Interviewer: The target is a bacterial DUF86 domain-containing protein: MTPADPAVVRRKLSLIVNNLQSLESVRHIAPARYREDLFLRKGTERLLQETIEAAIDINTHLLVRGGYAPPDDYFRGFLLLAEQGILSPELAVSLAPSAGLRNRLVHEYDDLVDAIVLDAVTKLLHLYPQYVAAIERHCRSLTPPI

The starting antibody Fv, with each chain numbered sequentially, is: VH: QVQLQQSDAELVKPGASVKISCKASGYTITDYFMHWAKQKPEQGLEWIGYILARDDHTKYNEKFKGKATLTADKSSSTAYMQLNSLTSEDSAVYFCKRDYIDHWGQGTTLTVSS VL: DIQMTQSPASLSVSVGETVTITCRASENVGRGVAWYQQKQGKSPQLLVYAADFLADGVPSRFSGSGSGTQYSLKINSLQSEDFGSYYCQHFDFFSYTFGGGTRLEIK

Designer: All the structures and binding outcomes here are computed, not measured.

Interviewer: The first mutation is VL Arg31→Tyr. The arginine forms a salt bridge with target Asp73 and lies against the similarly charged Arg76. Does replacing it reduce affinity?

Designer: No, predicted affinity seems steady. The tyrosine rests against target Asp73, Phe75 and Arg76. Added packing and relief from repulsion may offset the lost salt bridge. The starting design stays.

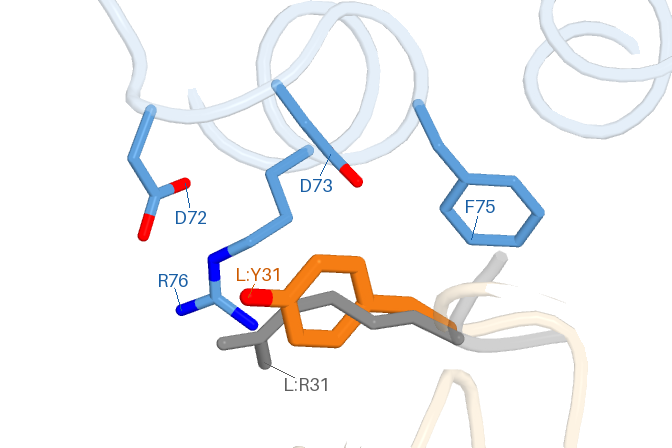
VL Arg31→Tyr, with the old side chain gray, the new one orange, and target Asp73, Phe75 and Arg76 blue. Each close-up shows one of several predicted models, with close polar atoms joined by dashes; only those that persist from model to model count as bonds in the text.

Interviewer: Next come VH Tyr50→Leu and VL Gly30→Ser, Asp52→Ser and Phe53→His. On the target, the tyrosine touches Lys123, the glycine grazes Phe75, the aspartate pairs with Arg76, and the phenylalanine covers Arg76, Leu79 and Glu83. After these mutations, does binding go down?

Designer: Yes, predicted binding drops sharply. VH Leu50 and VL Ser52 make no lasting contact, VL His53 keeps only target Leu79, and VL Ser30 remains peripheral. Losing both packing and a salt bridge probably hurts, though no single mutation can be blamed.

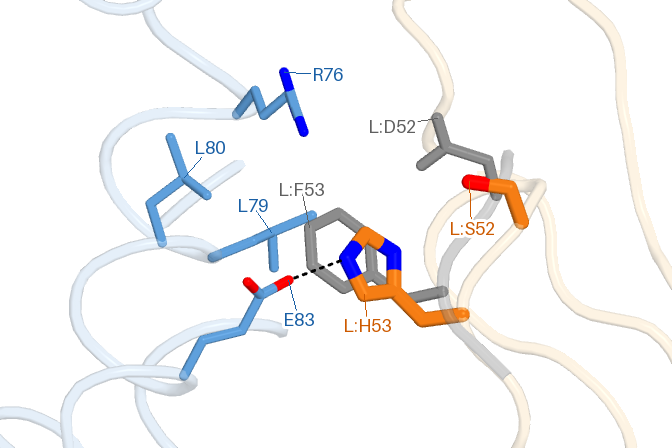
VL Phe53→His and Asp52→Ser beside target Arg76, Leu79 and Glu83.

Interviewer: VH Tyr32 only brushes target His126. Before I put VH Tyr32→Ala on the order sheet, does it hurt binding?

Designer: No, it's predicted to be essentially neutral. Alanine brushes the same histidine, so the ring seems dispensable in this design. The mutation isn't kept.

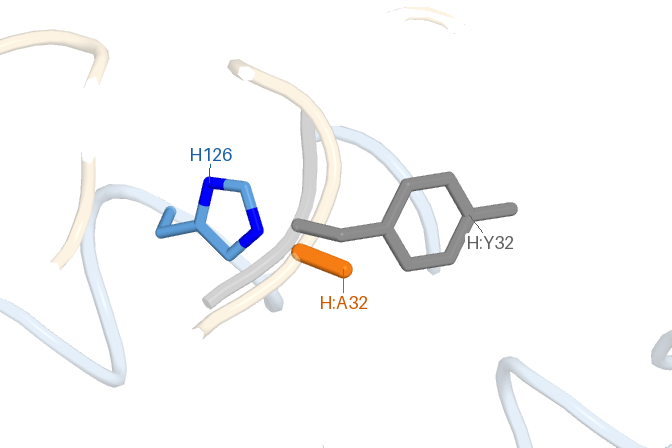
VH Tyr32→Ala near target His126.

Interviewer: VH Arg98 just reaches target Glu90. Does VH Arg98→Phe reduce affinity?

Designer: Yes, modelled affinity decreases. The new ring finds no stable target contact, although VH Phe33 picks up target Thr122. The arginine may offer longer-range attraction to the glutamate or support its own loop.

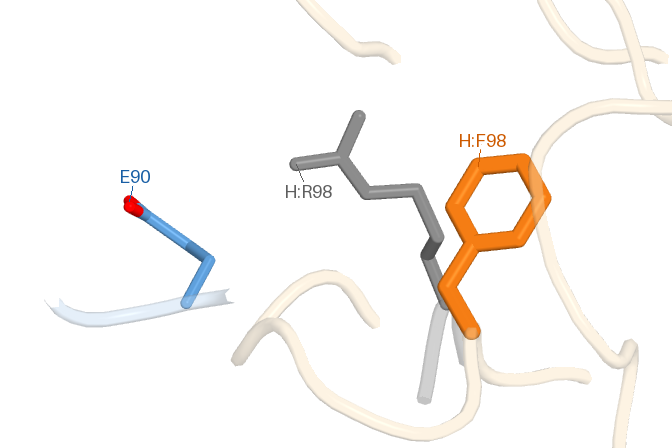
VH Arg98→Phe near target Glu90.

Interviewer: Now take VH Leu52→Tyr and Tyr100→His with VL Arg31→Leu and Phe93→Leu. The old VH residues touch target His126 and Val93, respectively, and the arginine meets target Asp73 and Arg76. The phenylalanine nestles among target Pro97, Ser98, Leu101, Ala120, Lys123, Leu124 and Leu127. Does binding go down?

Designer: Yes, predicted binding falls a long way, and the antibody can't be placed reliably on the target. Leucine might underfill the space around VL position 93, but there are no dependable contacts to separate that idea from the other mutations' effects.

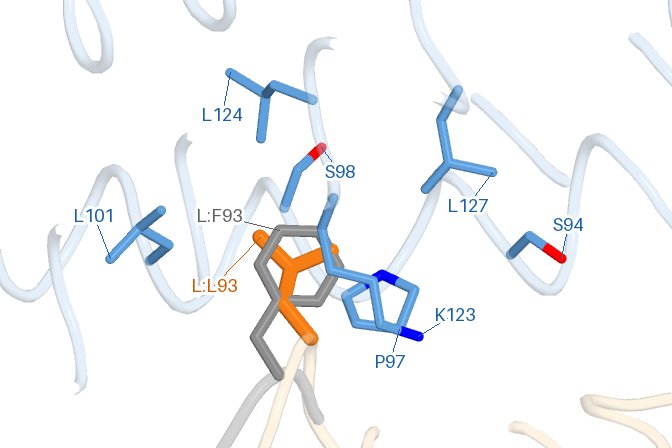
VL Phe93→Leu with target Pro97, Leu101, Lys123, Leu124 and Leu127.

Interviewer: Another design has VH Leu52→Gly, His57→Asp and Asp102→Leu, plus VL Phe94→Tyr. On the target, the leucine touches His126, the histidine hydrogen-bonds to Asp119 and touches Thr122, the aspartate sits near Glu90, and the phenylalanine meets Arg104 and Ile116. Before I order it, does binding suffer?

Designer: No, the computed effect is essentially neutral. VH Gly52 loses contact, while VH Asp57 forms a salt bridge with target Arg27. VH Leu102 lies against target Glu90 without the former charge repulsion, and VL Tyr94 adds a hydrogen bond to target Arg104. Gains and losses may cancel. The starting sequence remains the best design so far.

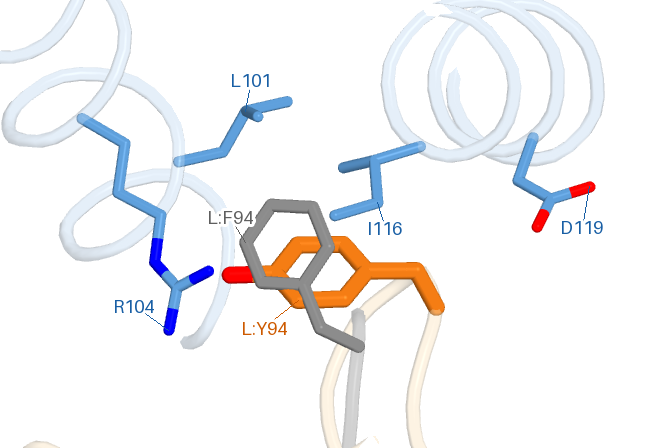
VL Phe94→Tyr beside target Arg104 and Ile116.

Interviewer: VH Phe33 lies against target Lys123 and His126. Does VH Phe33→Tyr reduce affinity?

Designer: No, predicted affinity increases, making this the best design so far and the base for what follows. Tyrosine keeps both contacts, and VH Ile101 gains one with target Pro89. A hydroxyl may suit these polar neighbours, but no new hydrogen bond to the target appears, so the contacts don't clearly explain the gain.

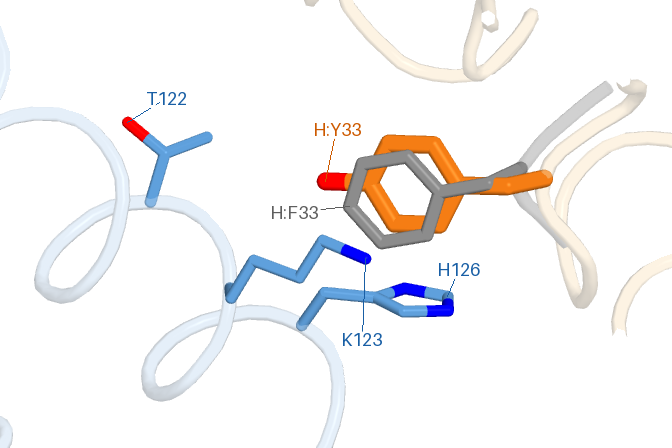
VH Phe33→Tyr beside target Thr122, Lys123 and His126.

Interviewer: Consider VH Tyr32→His and Leu52→Arg with VL Asp52→Leu and Phe94→Leu. In that order, the old residues now contact target Glu90, His126, Arg76 and Ile116. After these mutations, does binding go down?

Designer: Yes, it's predicted to fall steeply, with no trustworthy bound arrangement. Removing the salt bridge to target Arg76 and the ring beside Ile116 could contribute, but the cause is unresolved.

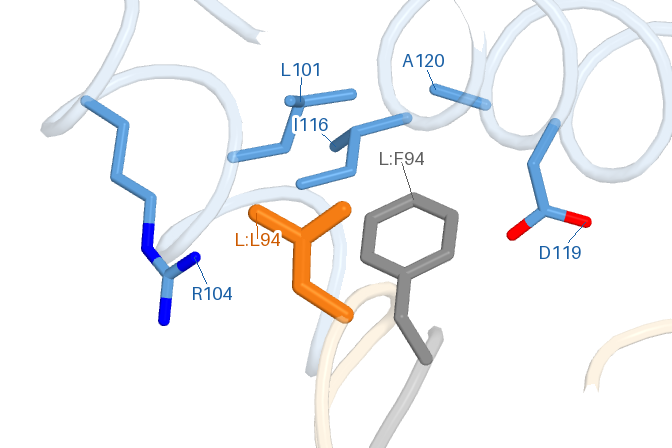
VL Phe94→Leu with target Leu101, Arg104 and Ile116.

Interviewer: VH Thr30 makes only glancing contact with target His126. Before I order VH Thr30→His, does it hurt binding?

Designer: No, it's expected to be essentially neutral. The histidine has no persistent target partner, suggesting this position lies at the edge of the interface. Threonine stays.

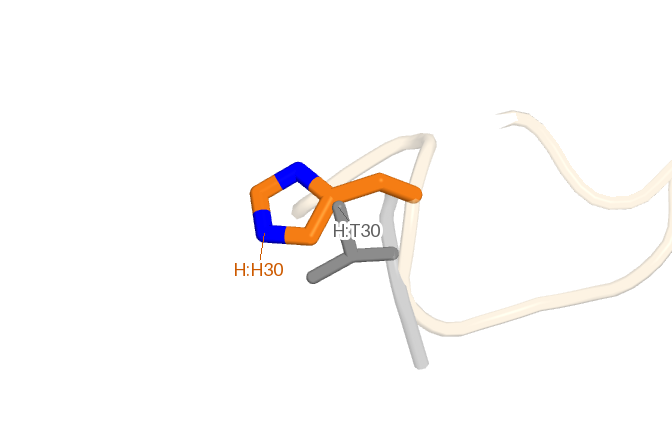
VH Thr30→His, with no target residue close enough to be drawn.

Interviewer: VL Phe53 spans target Arg76, Leu79 and Glu83. Does VL Phe53→Arg reduce affinity?

Designer: Yes, computed affinity decreases. The arginine forms a salt bridge with target Glu83 but brings positive charge near Arg76. Both this position and VL Tyr49 lose their packing against target Leu79. The new ion pair apparently can't repay the repulsion and lost hydrophobic contact.

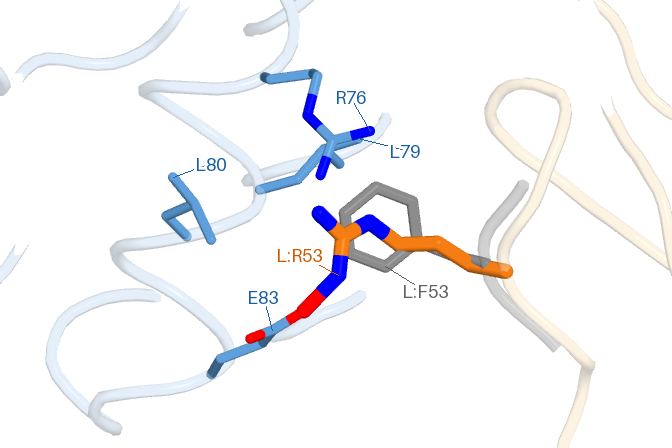
VL Phe53→Arg beside target Arg76, Leu79 and Glu83.

Interviewer: Next are VH Asp31→Tyr and Tyr100→Trp with VL Phe93→Tyr and Tyr96→Phe. VH Asp31 makes a backbone hydrogen bond to target His126, and VH Tyr100 touches target Glu90, Val93 and Ser94. VL Phe93 occupies the leucine-rich patch, and VL Tyr96 hydrogen-bonds to target Lys123. Does binding go down?

Designer: Yes, predicted binding is far weaker. VH Tyr31 keeps the backbone bond, and VH Trp100 trades target Glu90 for Pro97. VL Tyr93 bonds to the backbone of target Ser94 but loses Leu124, while VL Phe96 lacks the hydroxyl that held the lysine. That missing bond and a polar group in a greasy patch are plausible causes, though neither is isolated.

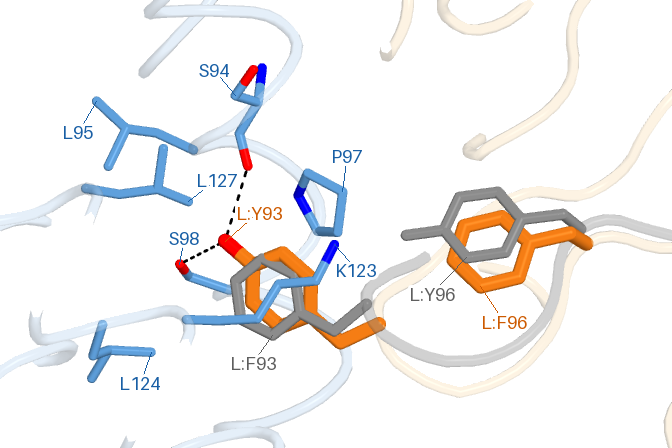
VL Phe93→Tyr and Tyr96→Phe among target Ser94, Pro97, Lys123 and Leu124.

Interviewer: What about VH Asp31→Arg, Tyr33→Trp and Tyr100→Phe with VL Phe53→Val? On the target, the aspartate bonds to His126, the first tyrosine touches Lys123 and His126, the second touches Glu90, Val93 and Ser94, and the phenylalanine covers the Leu79 patch. Before I order this, does it hurt binding?

Designer: Yes, modelled binding suffers badly. VH Arg31 loses the backbone bond, VH Trp33 keeps its partners, and VH Phe100 sits against target Ser94 and Pro97. VL Val53 scarcely reaches target Leu79, which also loses VL Ala50. Those losses may outweigh new polar contacts elsewhere with target Glu90 and His126.

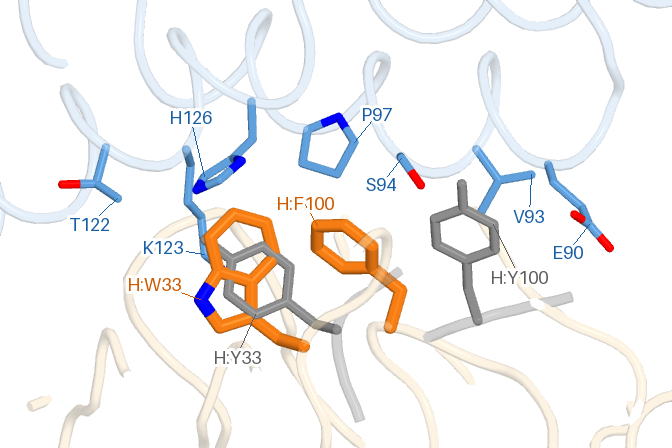
VH Tyr100→Phe and Tyr33→Trp with target Val93, Ser94, Pro97, Lys123 and His126.

Interviewer: Now combine VH Tyr33→Phe, Tyr50→Trp and Arg54→Asn with VL Phe53→Trp. Both tyrosines touch target Lys123, the first also meets His126, and the arginine skims that histidine. The phenylalanine covers target Arg76, Leu79 and Glu83. Does this reduce affinity?

Designer: Yes, predicted affinity decreases. VL Trp53 extends to target Leu80, and VH Phe33 and Asn54 keep the old contacts. VH Trp50 leaves target Lys123, although VH Asp99 and Tyr100 now engage it. Undoing the earlier favorable mutation at VH position 33 probably explains part of the decline.

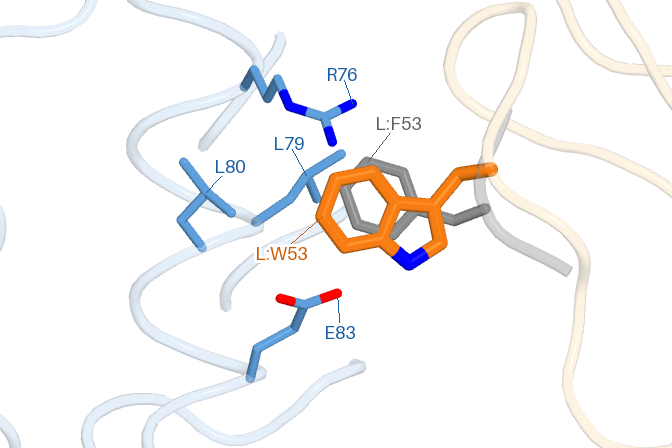
VL Phe53→Trp beside target Arg76, Leu79, Leu80 and Glu83.

Interviewer: VL Phe94 rests against target Ile116. After VL Phe94→Pro, does binding go down?

Designer: Yes, predicted binding drops greatly, and no reliable complex emerges. Proline removes the aromatic ring and constrains the backbone, so it may distort the loop that also carries VL Phe93 and Tyr96.

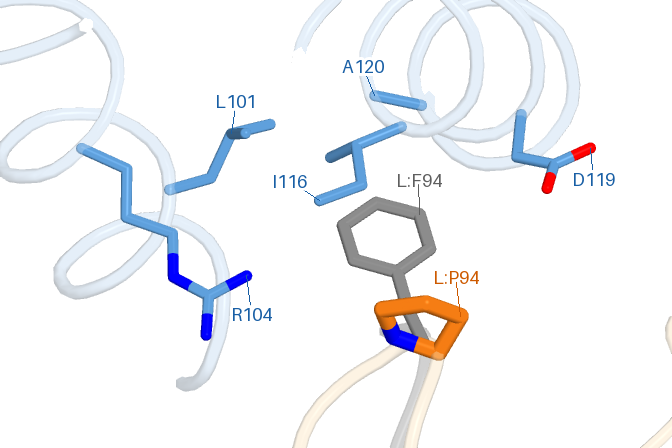
VL Phe94→Pro laid onto the earlier design's pose, near target Leu101, Arg104 and Ile116.

Interviewer: VL Arg31→Tyr returns, now alongside VH Tyr33. The arginine pairs with target Asp73, touches Phe75 and sits near Arg76. Before I order it, does it hurt binding?

Designer: No, it's again predicted to be essentially neutral. Tyrosine lies against all those residues, while VL Ala50 loses target Phe75. Exchanging charge for packing looks like an even trade. The best design so far still carries only VH Phe33→Tyr.

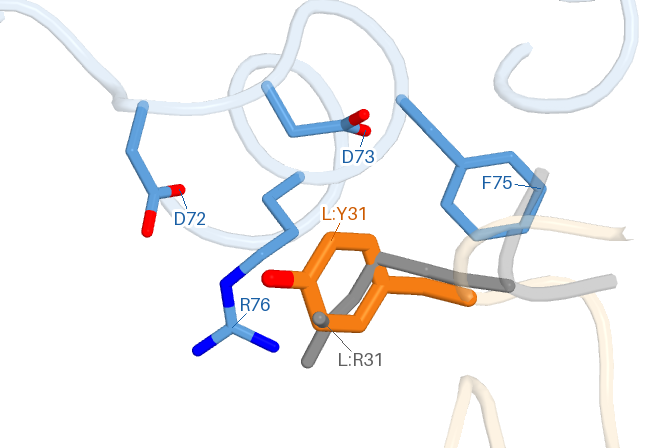
VL Arg31→Tyr beside target Asp73, Phe75 and Arg76.

Interviewer: Take VH Tyr100→His and Ile101→Leu with VL Gly30→Asp and Arg31→Tyr. On the target, the tyrosine touches Glu90, Val93 and Ser94, and the isoleucine meets Pro89, Glu90 and Val93. The glycine grazes target Phe75, and the arginine pairs with Asp73. Does this combination reduce affinity?

Designer: No, predicted affinity increases, and these mutations are kept. VH His100 holds target Val93 and Ser94, and VH Leu101 retains the isoleucine's partners. VL Asp30 presses against target Phe75 despite the nearby negative Asp73, while VL Tyr31 covers target Asp73, Phe75 and Arg76. Fuller packing around target Phe75 may help. Since VL Arg31→Tyr is neutral alone, the gain seems to need at least one of its companions.

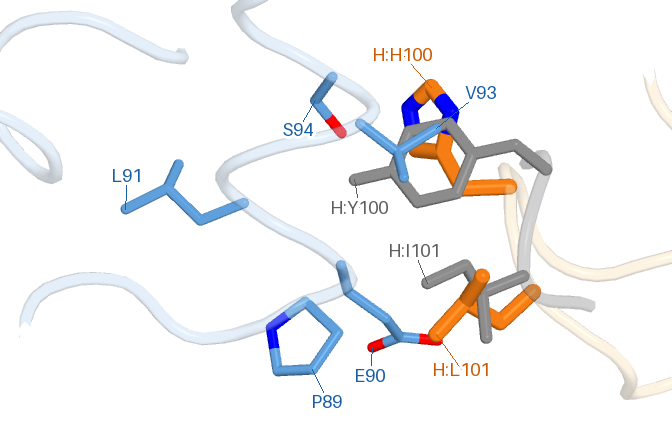
VH Tyr100→His and Ile101→Leu beside target Pro89, Glu90, Val93 and Ser94.

Interviewer: Which design is best overall?

Designer: That one, with predicted binding far better than at the start. It carries VH Phe33→Tyr, Tyr100→His and Ile101→Leu, plus VL Gly30→Asp and Arg31→Tyr: VH: QVQLQQSDAELVKPGASVKISCKASGYTITDYYMHWAKQKPEQGLEWIGYILARDDHTKYNEKFKGKATLTADKSSSTAYMQLNSLTSEDSAVYFCKRDHLDHWGQGTTLTVSS VL: DIQMTQSPASLSVSVGETVTITCRASENVDYGVAWYQQKQGKSPQLLVYAADFLADGVPSRFSGSGSGTQYSLKINSLQSEDFGSYYCQHFDFFSYTFGGGTRLEIK

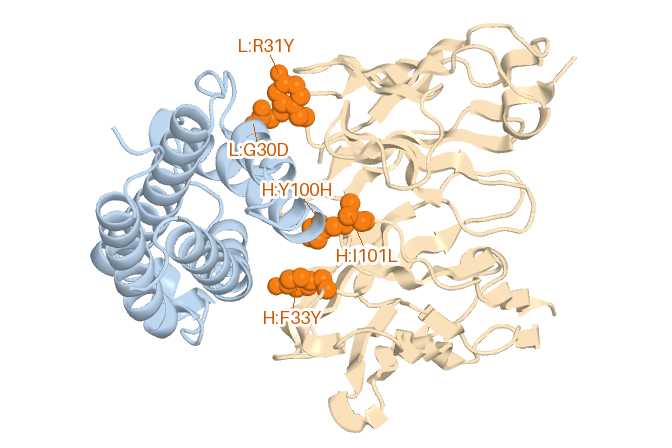
The final complex, with the target pale blue, the binder pale orange, and side chains that differ from the start as orange spheres.

Interviewer: What does this target want from a binder?

Designer: The predictions favor aromatic rings across its helices. VL Phe93 sits among target Pro97, Leu101, Leu124 and Leu127, with VL Phe91 against target Phe75 and VL Phe94 against target Ile116. VL Tyr49 and Phe53 cover target Leu79. Beside target Lys123 and His126, VH position 33 does better with tyrosine than phenylalanine.

The favored design also keeps polar anchors: VL Asp52 to target Arg76, VL Tyr96 to target Lys123, and VH His57 and Lys59 to target Asp119. VH His100 and Leu101 with VL Asp30 and Tyr31 are favored only as a set.

The predictions argue against proline at VL position 94, arginine at VL position 53 and phenylalanine at VH position 98. Shrinking VL Phe53 or altering VL Phe93 also looks risky, though that evidence comes only from combined mutations.